# A nanobody interface on a Bacteroidales BFN domain

A phenylalanine on a β-strand was the most distinctive residue of the site studied here, offering an aromatic ring to a binder in largely polar surroundings. The target was a BFN domain-containing protein from a Bacteroidales bacterium, and the binder was a nanobody (VHH). All structures and outcomes below reflect how a computational model saw the interface, and none was measured at the bench.

Target sequence: MDNKRVKIVKIEKSINDGLYNVFLQEEEGQRMLNIMIGDFEAKKMSMIIDKIVPPRPLTYDLFYNVLLGYDISIDEVIITKFFEGVYFANIVCSNNGQKKVFDARTSDAINMALKYNSPIFASEEILQDVGFLQQEETKDNFLVKEFTIIIEPSKQVQIKELEKLLEIAVEEEDYDSAADLRDRIEKLKQELDNKKDKE

Starting nanobody: QVQLQESGGGLVQPGGSLRLSCAASGSIDSNYSRGWYRQPPGKQREWVATITPNGGTTYADSVKGRFAISRDNAKNTVYLQMNDLKPEDTAVYYCNAYRYPRDSWGQGTQVTVSS

Modelled complex:
């Protein structure tokens, strides 16, 4: 049967240290998937969703840049099955109309789909195997509502981290990075001040 | 049964324009990537353009700036606007609909660019 289009609806820290739960829901249905992923992948996923650009390219940014540099696109990502505790995914790539399908960890596939703004699908097989429904009794519960919980440091912590990177950029005379970092710091400070003004 | 049907091909002079259409039916929906390929006389089929479900477009270098792919999801139809046509654009043009693992092809429409 046809694969079902899904979207990320929540990312939350697991009670297991270093792990995160990513919840995806059918766009035209009620079934959900819970995919457990590592800390690095979850933090990057949250950054991509919030459109936060790191001052230096991380692994997914580098991979994205290399693919774009060779005119490779990602047409779709498919979460295919769950077998012996492991989620399987495919990345469907195109280069000059030639399509190739690559096996991937599901976290990596999702992150690359987010970078490319490509559709994410789940197979009917995996939805029937490990899919679940949101409880109707929890509709009034804030955890049932459609929203994304982003696992990110507070704005104050983000500013401190950007200020450290700014110091490094200035010390290395990387003035283009320094200018970008100053702009990002100012934006975050304004957002923080606007929140205080509303009180 | 035919699920993809091309139309709009024909004979045109160099520098002219044509618009190809590809109507889809059956189970081919808006979640498919849609594309155009062409097969010049005596050559292998080559890719021309793709439009993804999210609206992203890509083009072969030989047609960039001259061709435009678009889709109308309400009509389940994809278009290829071909401008500034050259003799090298002469080919049978095929539309494609792809949603892994499904890969569907139309029957083709002839485009001839000749004075």
């Amino acid at each position: 049967m046809d694969n079902k289009r899904v979207k990320i609806v929540k990312i939350e820290k697991s009670i297991n240290d270093g792990l995160y739960n990513v919840f995806l829901q059918e766009e035209e249905g009620q079934r959900m998937l819970n995919i457990m992923i590592g800390d690095f992948e979850a933090k990057k996923m949250s950054m991509i969703i919030d459109k936060i650009v790191p001052p230096r390219p991380l692994t997914y940014d580098l991979f994205y840049n290399v693919l774009l540099g060779y005119d490779i696109s990602i047409d779709e990502v498919i979460i295919t099955k769950f077998f012996e505790g492991v989620y399987f995914a495919n990345i469907v790539c195109s280069n000059n109309g030639q399509k190739k399908v690559f096996d991937a960890r599901t976290s990596d596939a999702i992150n690359m789909a987010l970078k490319y703004n490509s559709p994410i699908f789940a197979s009917e097989e995996i939805l029937q195997d490990v899919g679940f429904l949101q409880q109707e009794e929890t509709k009034d519960n804030f955890l049932v509502k459609e929203f994304t919980i982003i696992i990110e440091p507070s704005k104050q912590v983000q500013i401190k981290e950007l200020e450290k990177l700014l110091e490094i950029a200035v010390e290395e005379e990387d003035y283009d990075s320094a200018a970008d970092l100053r702009d990002r710091i100012e934006k975050l400070k304004q957002e923080l001040d606007n929140k205080k003004d509303k009180e | 049964q035919v699920q993809l049907q091309e139309s709009g091909g024909g004979l045109v002079q160099p520098g002219g324009s044509l618009r190809l259409s590809c109507a889809a039916s059956g189970s081919i929906d808006s979640n498919y990537s849609r594309g155009w390929y062409r097969q010049p006389p005596g050559k292998q089929r080559e890719w021309v353009a793709t439009i993804t479900p999210n609206g992203g477009t890509t083009y072969a270098d030989s047609v960039k700036g001259r061709f435009a792919i678009s889709r109308d999801n309400a009509k389940n139809t994809v278009y290829l606007q071909m401008n500034d046509l050259k003799p090298e654009d002469t080919a049978v043009y095929y539309c494609n609909a792809y949603r892994y693992p499904r890969d569907s092809w139309g029957q083709g429409t002839q485009v001839t660019v000749s004075s």

Residues are numbered sequentially along each chain, without an antibody numbering scheme. In the starting model, the target's Phe121 lay against Asn31 of the nanobody's CDR1 and Arg99 of its CDR3. CDR2 met the target's Arg5, Asn117 and Pro119, while CDR3 reached from the target's N-terminus to a hydrophobic patch of Ile78, Val92 and Val101. The framework residues Tyr37 and Trp47 met the target loop containing Asn96 and Gly97. Each mutant carried one substitution in the best design so far and was compared with that design.

## CDR3 and the target's N-terminus

Changing the nanobody's Tyr100 to Trp gave a mutant that ranked worse, and the tyrosine was kept. This CDR3 residue had hydrogen-bonded through its backbone to the target's Asn3 and Glu76, with its side chain resting on Ile78, Val92 and Val101. The mutant could not be placed reliably on the target. A larger ring system may have been hard to accommodate, but no modelled contacts were available to confirm this.

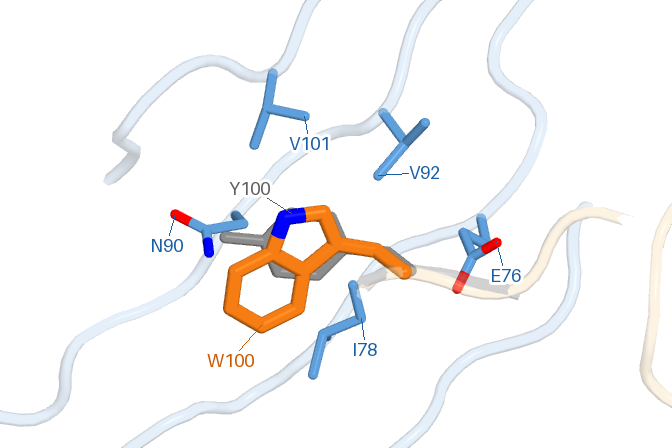
Tyr100 to Trp, overlaid on the earlier design's pose near the target's Glu76, Ile78, Val92 and Val101, with the old side chain in gray, the new one in orange and target residues in blue. Dashes in these pictures mark polar contacts in a single prediction; some don't hold up in repeat predictions, and the text doesn't count them.

At the adjacent CDR3 position, Arg99 to Ala was predicted to be damaging and was discarded. The arginine had formed a hydrogen bond to the backbone of the target's Asn3 and lain against Phe121. With alanine, the binding arrangement became uncertain. Arginine combines a long stem with a flat, hydrogen-bonding tip, and a methyl group probably could not replace either.

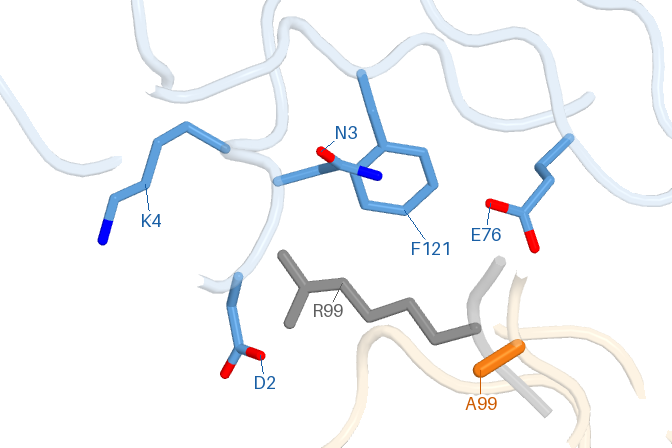
Arg99 to Ala, superimposed on the earlier pose beside the target's Asp2, Asn3, Glu76 and Phe121.

## Across the three binding loops

In CDR2, the substitution of Gly56 to Arg ranked better and was carried forward. The glycine had made no consistent contact, whereas the arginine reached the target's Tyr116, on a helix at the edge of the site, and rested against it. That added surface may have helped, although replacing a flexible glycine could also have steadied the loop itself.

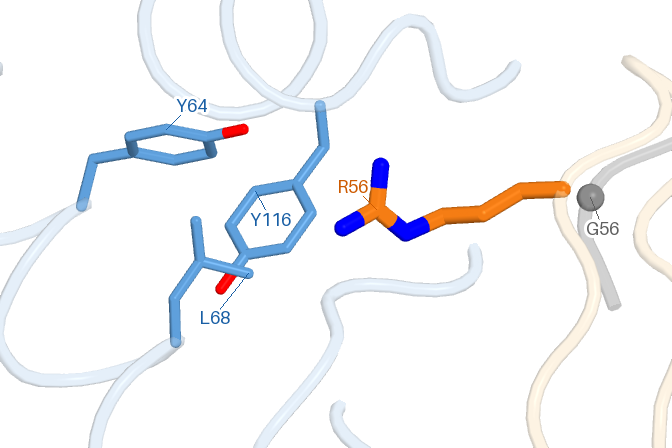
Gly56 to Arg, with the target's Tyr64, Leu68 and Tyr116.

The CDR3 mutant Tyr100 to Phe ranked far worse and was set aside. Phenylalanine preserved the backbone hydrogen bonds to the target's Asn3 and Glu76, as well as the packing against Ile78, Val92 and Val101. The chemical difference was only a hydroxyl group, which had no identified bonding partner on the target. The contacts therefore did not explain the decline.

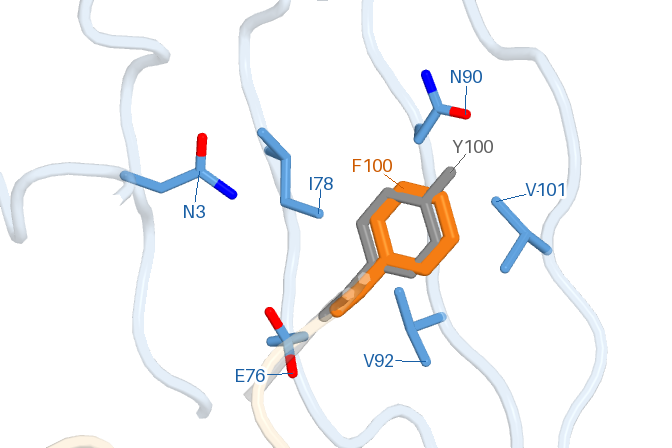
Tyr100 to Phe among the target's Asn3, Glu76, Ile78, Val92 and Val101.

For Ser33 to His, in CDR1, the prediction was severely damaging, so the serine stayed. It had only grazed the target's Asp75, and the histidine mutant yielded no dependable model of the complex. One possible reading is that the position had room for a small side chain but not for a ring. A residue with little direct contact was thus not necessarily free to change.

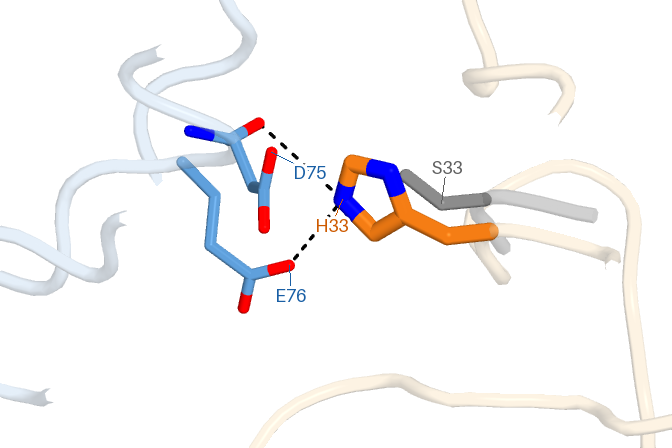
Ser33 to His near the target's Asp75 and Glu76.

The CDR2 substitution Asn54 to Phe ranked far worse and was not retained. The asparagine had hydrogen-bonded to the target's Arg5 and to the backbone of Asn117, and without it the nanobody's placement was unresolved. Phenylalanine is much bulkier and cannot form such bonds with its side chain, which probably made it a poor partner for this polar stretch of the target.

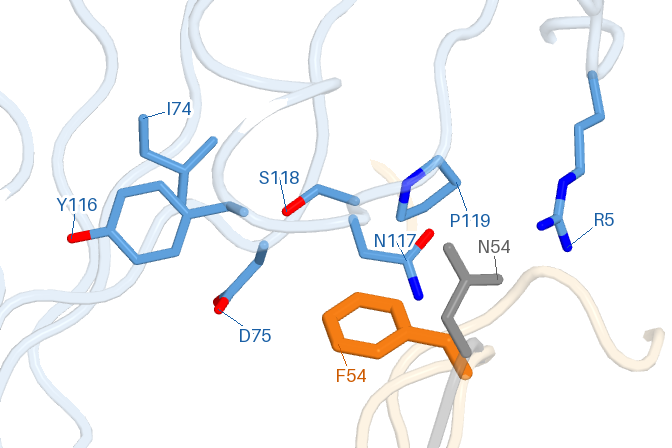
Asn54 to Phe, with the target's Arg5, Asp75 and the segment from Tyr116 to Pro119.

Converting Asn31 to Asp in CDR1 was predicted to be advantageous, and this mutant became the best design so far. By this stage, the asparagine had been hydrogen-bonding to the target's Arg5 and lying against both Arg5 and Phe121. Aspartate, nearly identical in shape, kept that packing and formed a salt bridge with Arg5. Meanwhile, the nanobody's Asn54 gave up its own hydrogen bond to Arg5 and gained one to the backbone of the target's Tyr116. The likely benefit was a complementary charge added without extra bulk, though the rearrangement in CDR2 may have contributed.

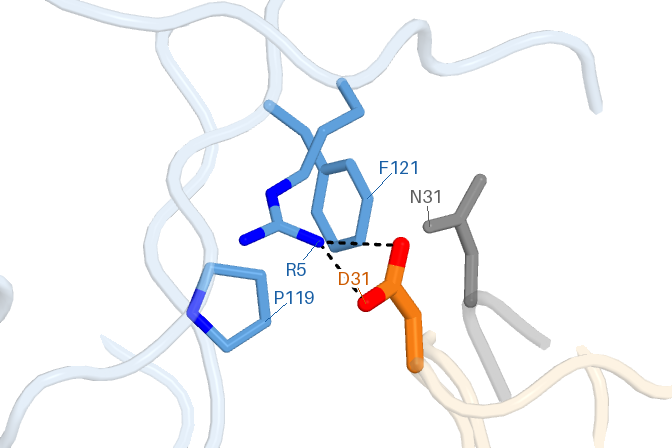
Asn31 to Asp beside the target's Arg5, Pro119 and Phe121.

## The hydrophobic patch and its margin

With Tyr100 to Ile in CDR3, the design ranked far worse, and the substitution was dropped. Tyrosine had covered the target's Ile78, Val92 and Val101 while its backbone bonded to Asn3 and Glu76. Isoleucine might seem well matched to such aliphatic neighbors, yet the mutant had no credible position on the target. Its branching next to the backbone may have hindered the local fit.

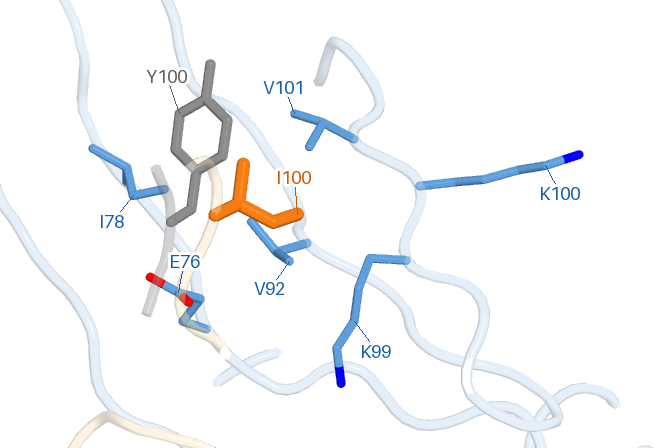
Tyr100 to Ile, laid over the earlier pose with the target's Glu76, Ile78, Val92 and Val101.

The substitution of Tyr100 to Leu was predicted to be strongly damaging and was rejected. Leucine reproduced the tyrosine's backbone hydrogen bonds and touched the same hydrophobic target residues. As with phenylalanine, the contacts offered no account of the result. Together, these mutants suggested that a nonpolar side chain on the patch was not enough.

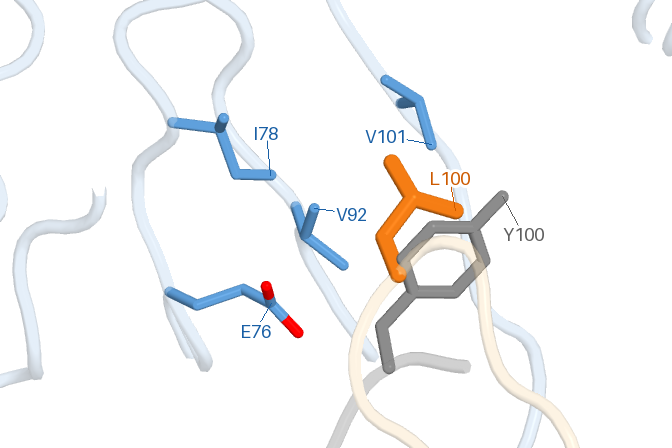
Tyr100 to Leu against the target's Glu76, Ile78, Val92 and Val101.

A mutant carrying Tyr100 to Arg ranked far worse, leaving tyrosine in place. The model could no longer position the nanobody with any assurance, so neither the original packing nor the backbone bonds could be confirmed. Although the target's Glu76 was a potential partner for a positive charge, placing that charge on an aliphatic patch may have been costly.

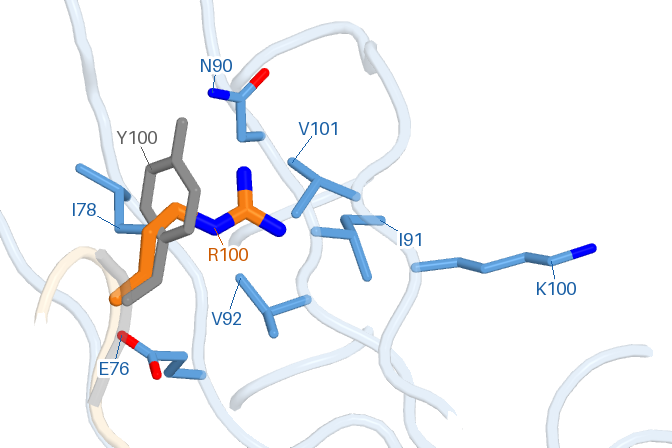
Tyr100 to Arg, overlaid on the earlier pose near the target's Glu76, Ile78, Val92 and Val101.

One residue back along CDR3, Arg99 to Ser was predicted to be highly damaging and was abandoned. As with alanine, no trustworthy complex emerged. Serine can form hydrogen bonds, but it was presumably too short to span the backbone of the target's Asn3 and the ring of Phe121 as arginine had. Both substitutions pointed to a need for reach, although neither separated length from charge.

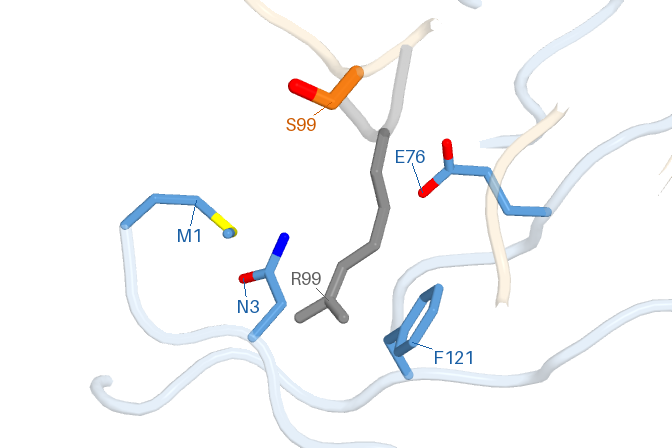
Arg99 to Ser, superimposed on the earlier pose with the target's Met1, Asn3, Glu76 and Phe121.

## CDR2, CDR3 and the strand bearing the target's Asp75 and Glu76

In CDR2, Asn54 to Thr ranked far worse, and asparagine was retained. Its hydrogen bond to the backbone of the target's Tyr116 disappeared, and threonine merely rested against Asn117. Threonine is polar, but it is branched and holds its hydroxyl close to the main chain. Taken with the phenylalanine mutant, this suggested that the reach and geometry of the asparagine amide mattered.

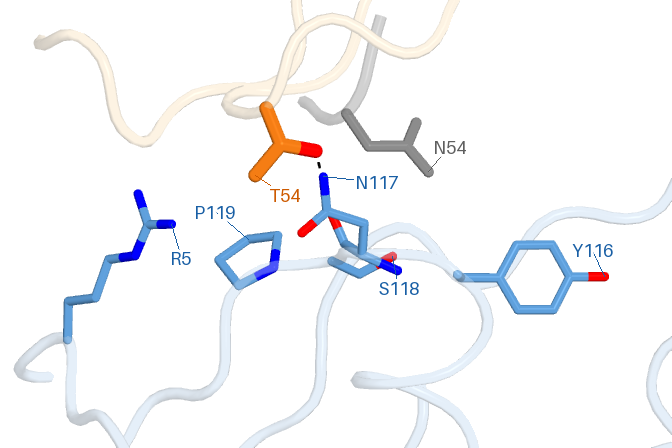
Asn54 to Thr, with the target's Arg5, Tyr116, Asn117 and Pro119.

The nearby substitution of Thr52 to His ranked far better and was adopted. Threonine had only brushed the target's Ser73 and Asp75, whereas histidine lay against both and hydrogen-bonded to Asp75. Elsewhere, the nanobody's Arg56 gained a salt bridge with the target's Asp71, and the framework's Tyr37 came to rest on the target's Gly97. The imidazole ring probably filled underused space while offering a donor to the carboxylate, and the more distant changes suggested that the whole nanobody had settled more closely.

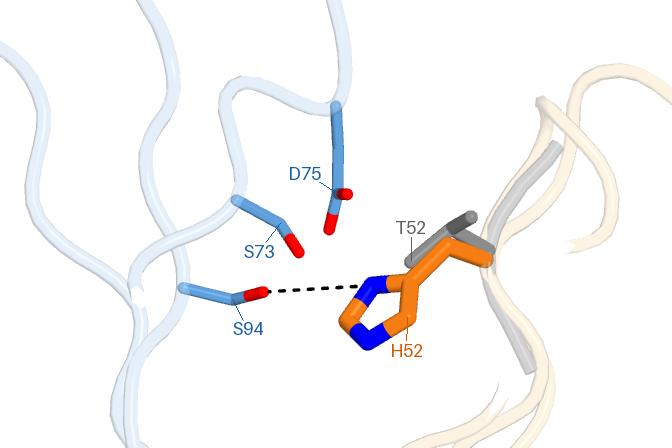
Thr52 to His facing the target's Ser73, Asp75 and Ser94.

Changing Arg56 to Asn, also in CDR2, was predicted to be tolerated, with essentially no change in rank, so the arginine remained. By then it had a salt bridge with the target's Asp71 and a hydrogen bond to Ser73, while asparagine made no lasting contact. These interactions thus appeared dispensable with His52 present, perhaps because they were exposed to competing water. The result also left open whether the earlier gain at this position had come from arginine itself or from removing glycine.

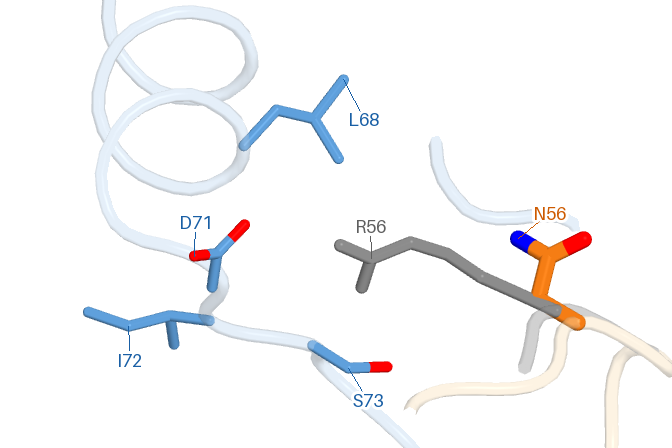
Arg56 to Asn near the target's Leu68, Asp71, Ile72 and Ser73.

The CDR3 mutant Tyr100 to Ser ranked about level with the best design so far and did not replace it. Serine kept the backbone hydrogen bonds to the target's Asn3 and Glu76 but lost the packing on Ile78, Val92 and Val101, while the nanobody's Arg102 gained packing against the target's Asp2. Covering the patch was therefore not essential in this model. Serine shares a hydroxyl with tyrosine, but no side-chain hydrogen bond supported that explanation. It was also the only substitution at this position made with His52 present, which may have made CDR3 more forgiving.

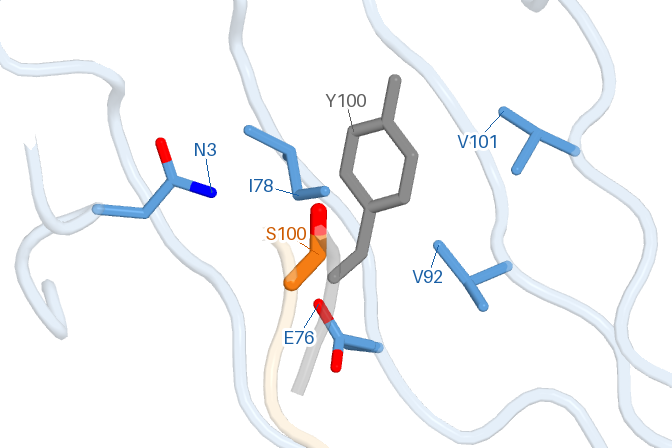
Tyr100 to Ser, with the target's Asn3, Glu76, Ile78, Val92 and Val101.

## The assembled interface

The best design overall combined Gly56 to Arg, Asn31 to Asp and Thr52 to His. It ranked far better than the starting nanobody, and its interface was predicted with confidence.

Final nanobody: QVQLQESGGGLVQPGGSLRLSCAASGSIDSDYSRGWYRQPPGKQREWVATIHPNGRTTYADSVKGRFAISRDNAKNTVYLQMNDLKPEDTAVYYCNAYRYPRDSWGQGTQVTVSS

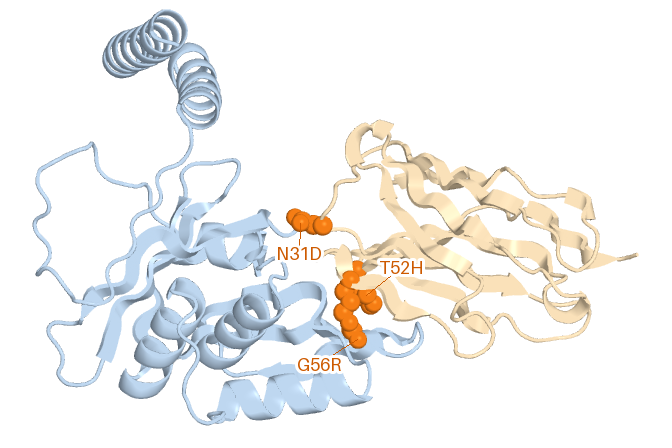
The final complex, with the target in pale blue, the nanobody in pale orange and the side chains that differ from the start as orange spheres.

## What the target wanted from a binder

The predictions favored specific polar pairings along the target's strands and loops. At nanobody position 52, they favored a histidine able to cover the target's Ser73 and Asp75 and bond to the latter. At position 31, they favored a compact acidic side chain paired with the target's Arg5 and resting on Phe121. They also supported keeping the amide of Asn54 for the target backbone around Tyr116, and the long side chain of Arg99 for the target's Asn3 and Phe121.

Position 56 accepted arginine or asparagine. At position 100, tyrosine was the best-supported choice, and serine matched it in the His52 design with the backbone bonds intact. The nanobody's Tyr37, Trp47, Pro53, Tyr98 and Arg102 also contacted the target but were never varied.

The predictions argued against shortening Arg99, placing histidine at position 33, or replacing Asn54 with phenylalanine or threonine. At position 100 they disfavored tryptophan, phenylalanine, isoleucine, leucine and arginine, even where the modelled contacts appeared unchanged.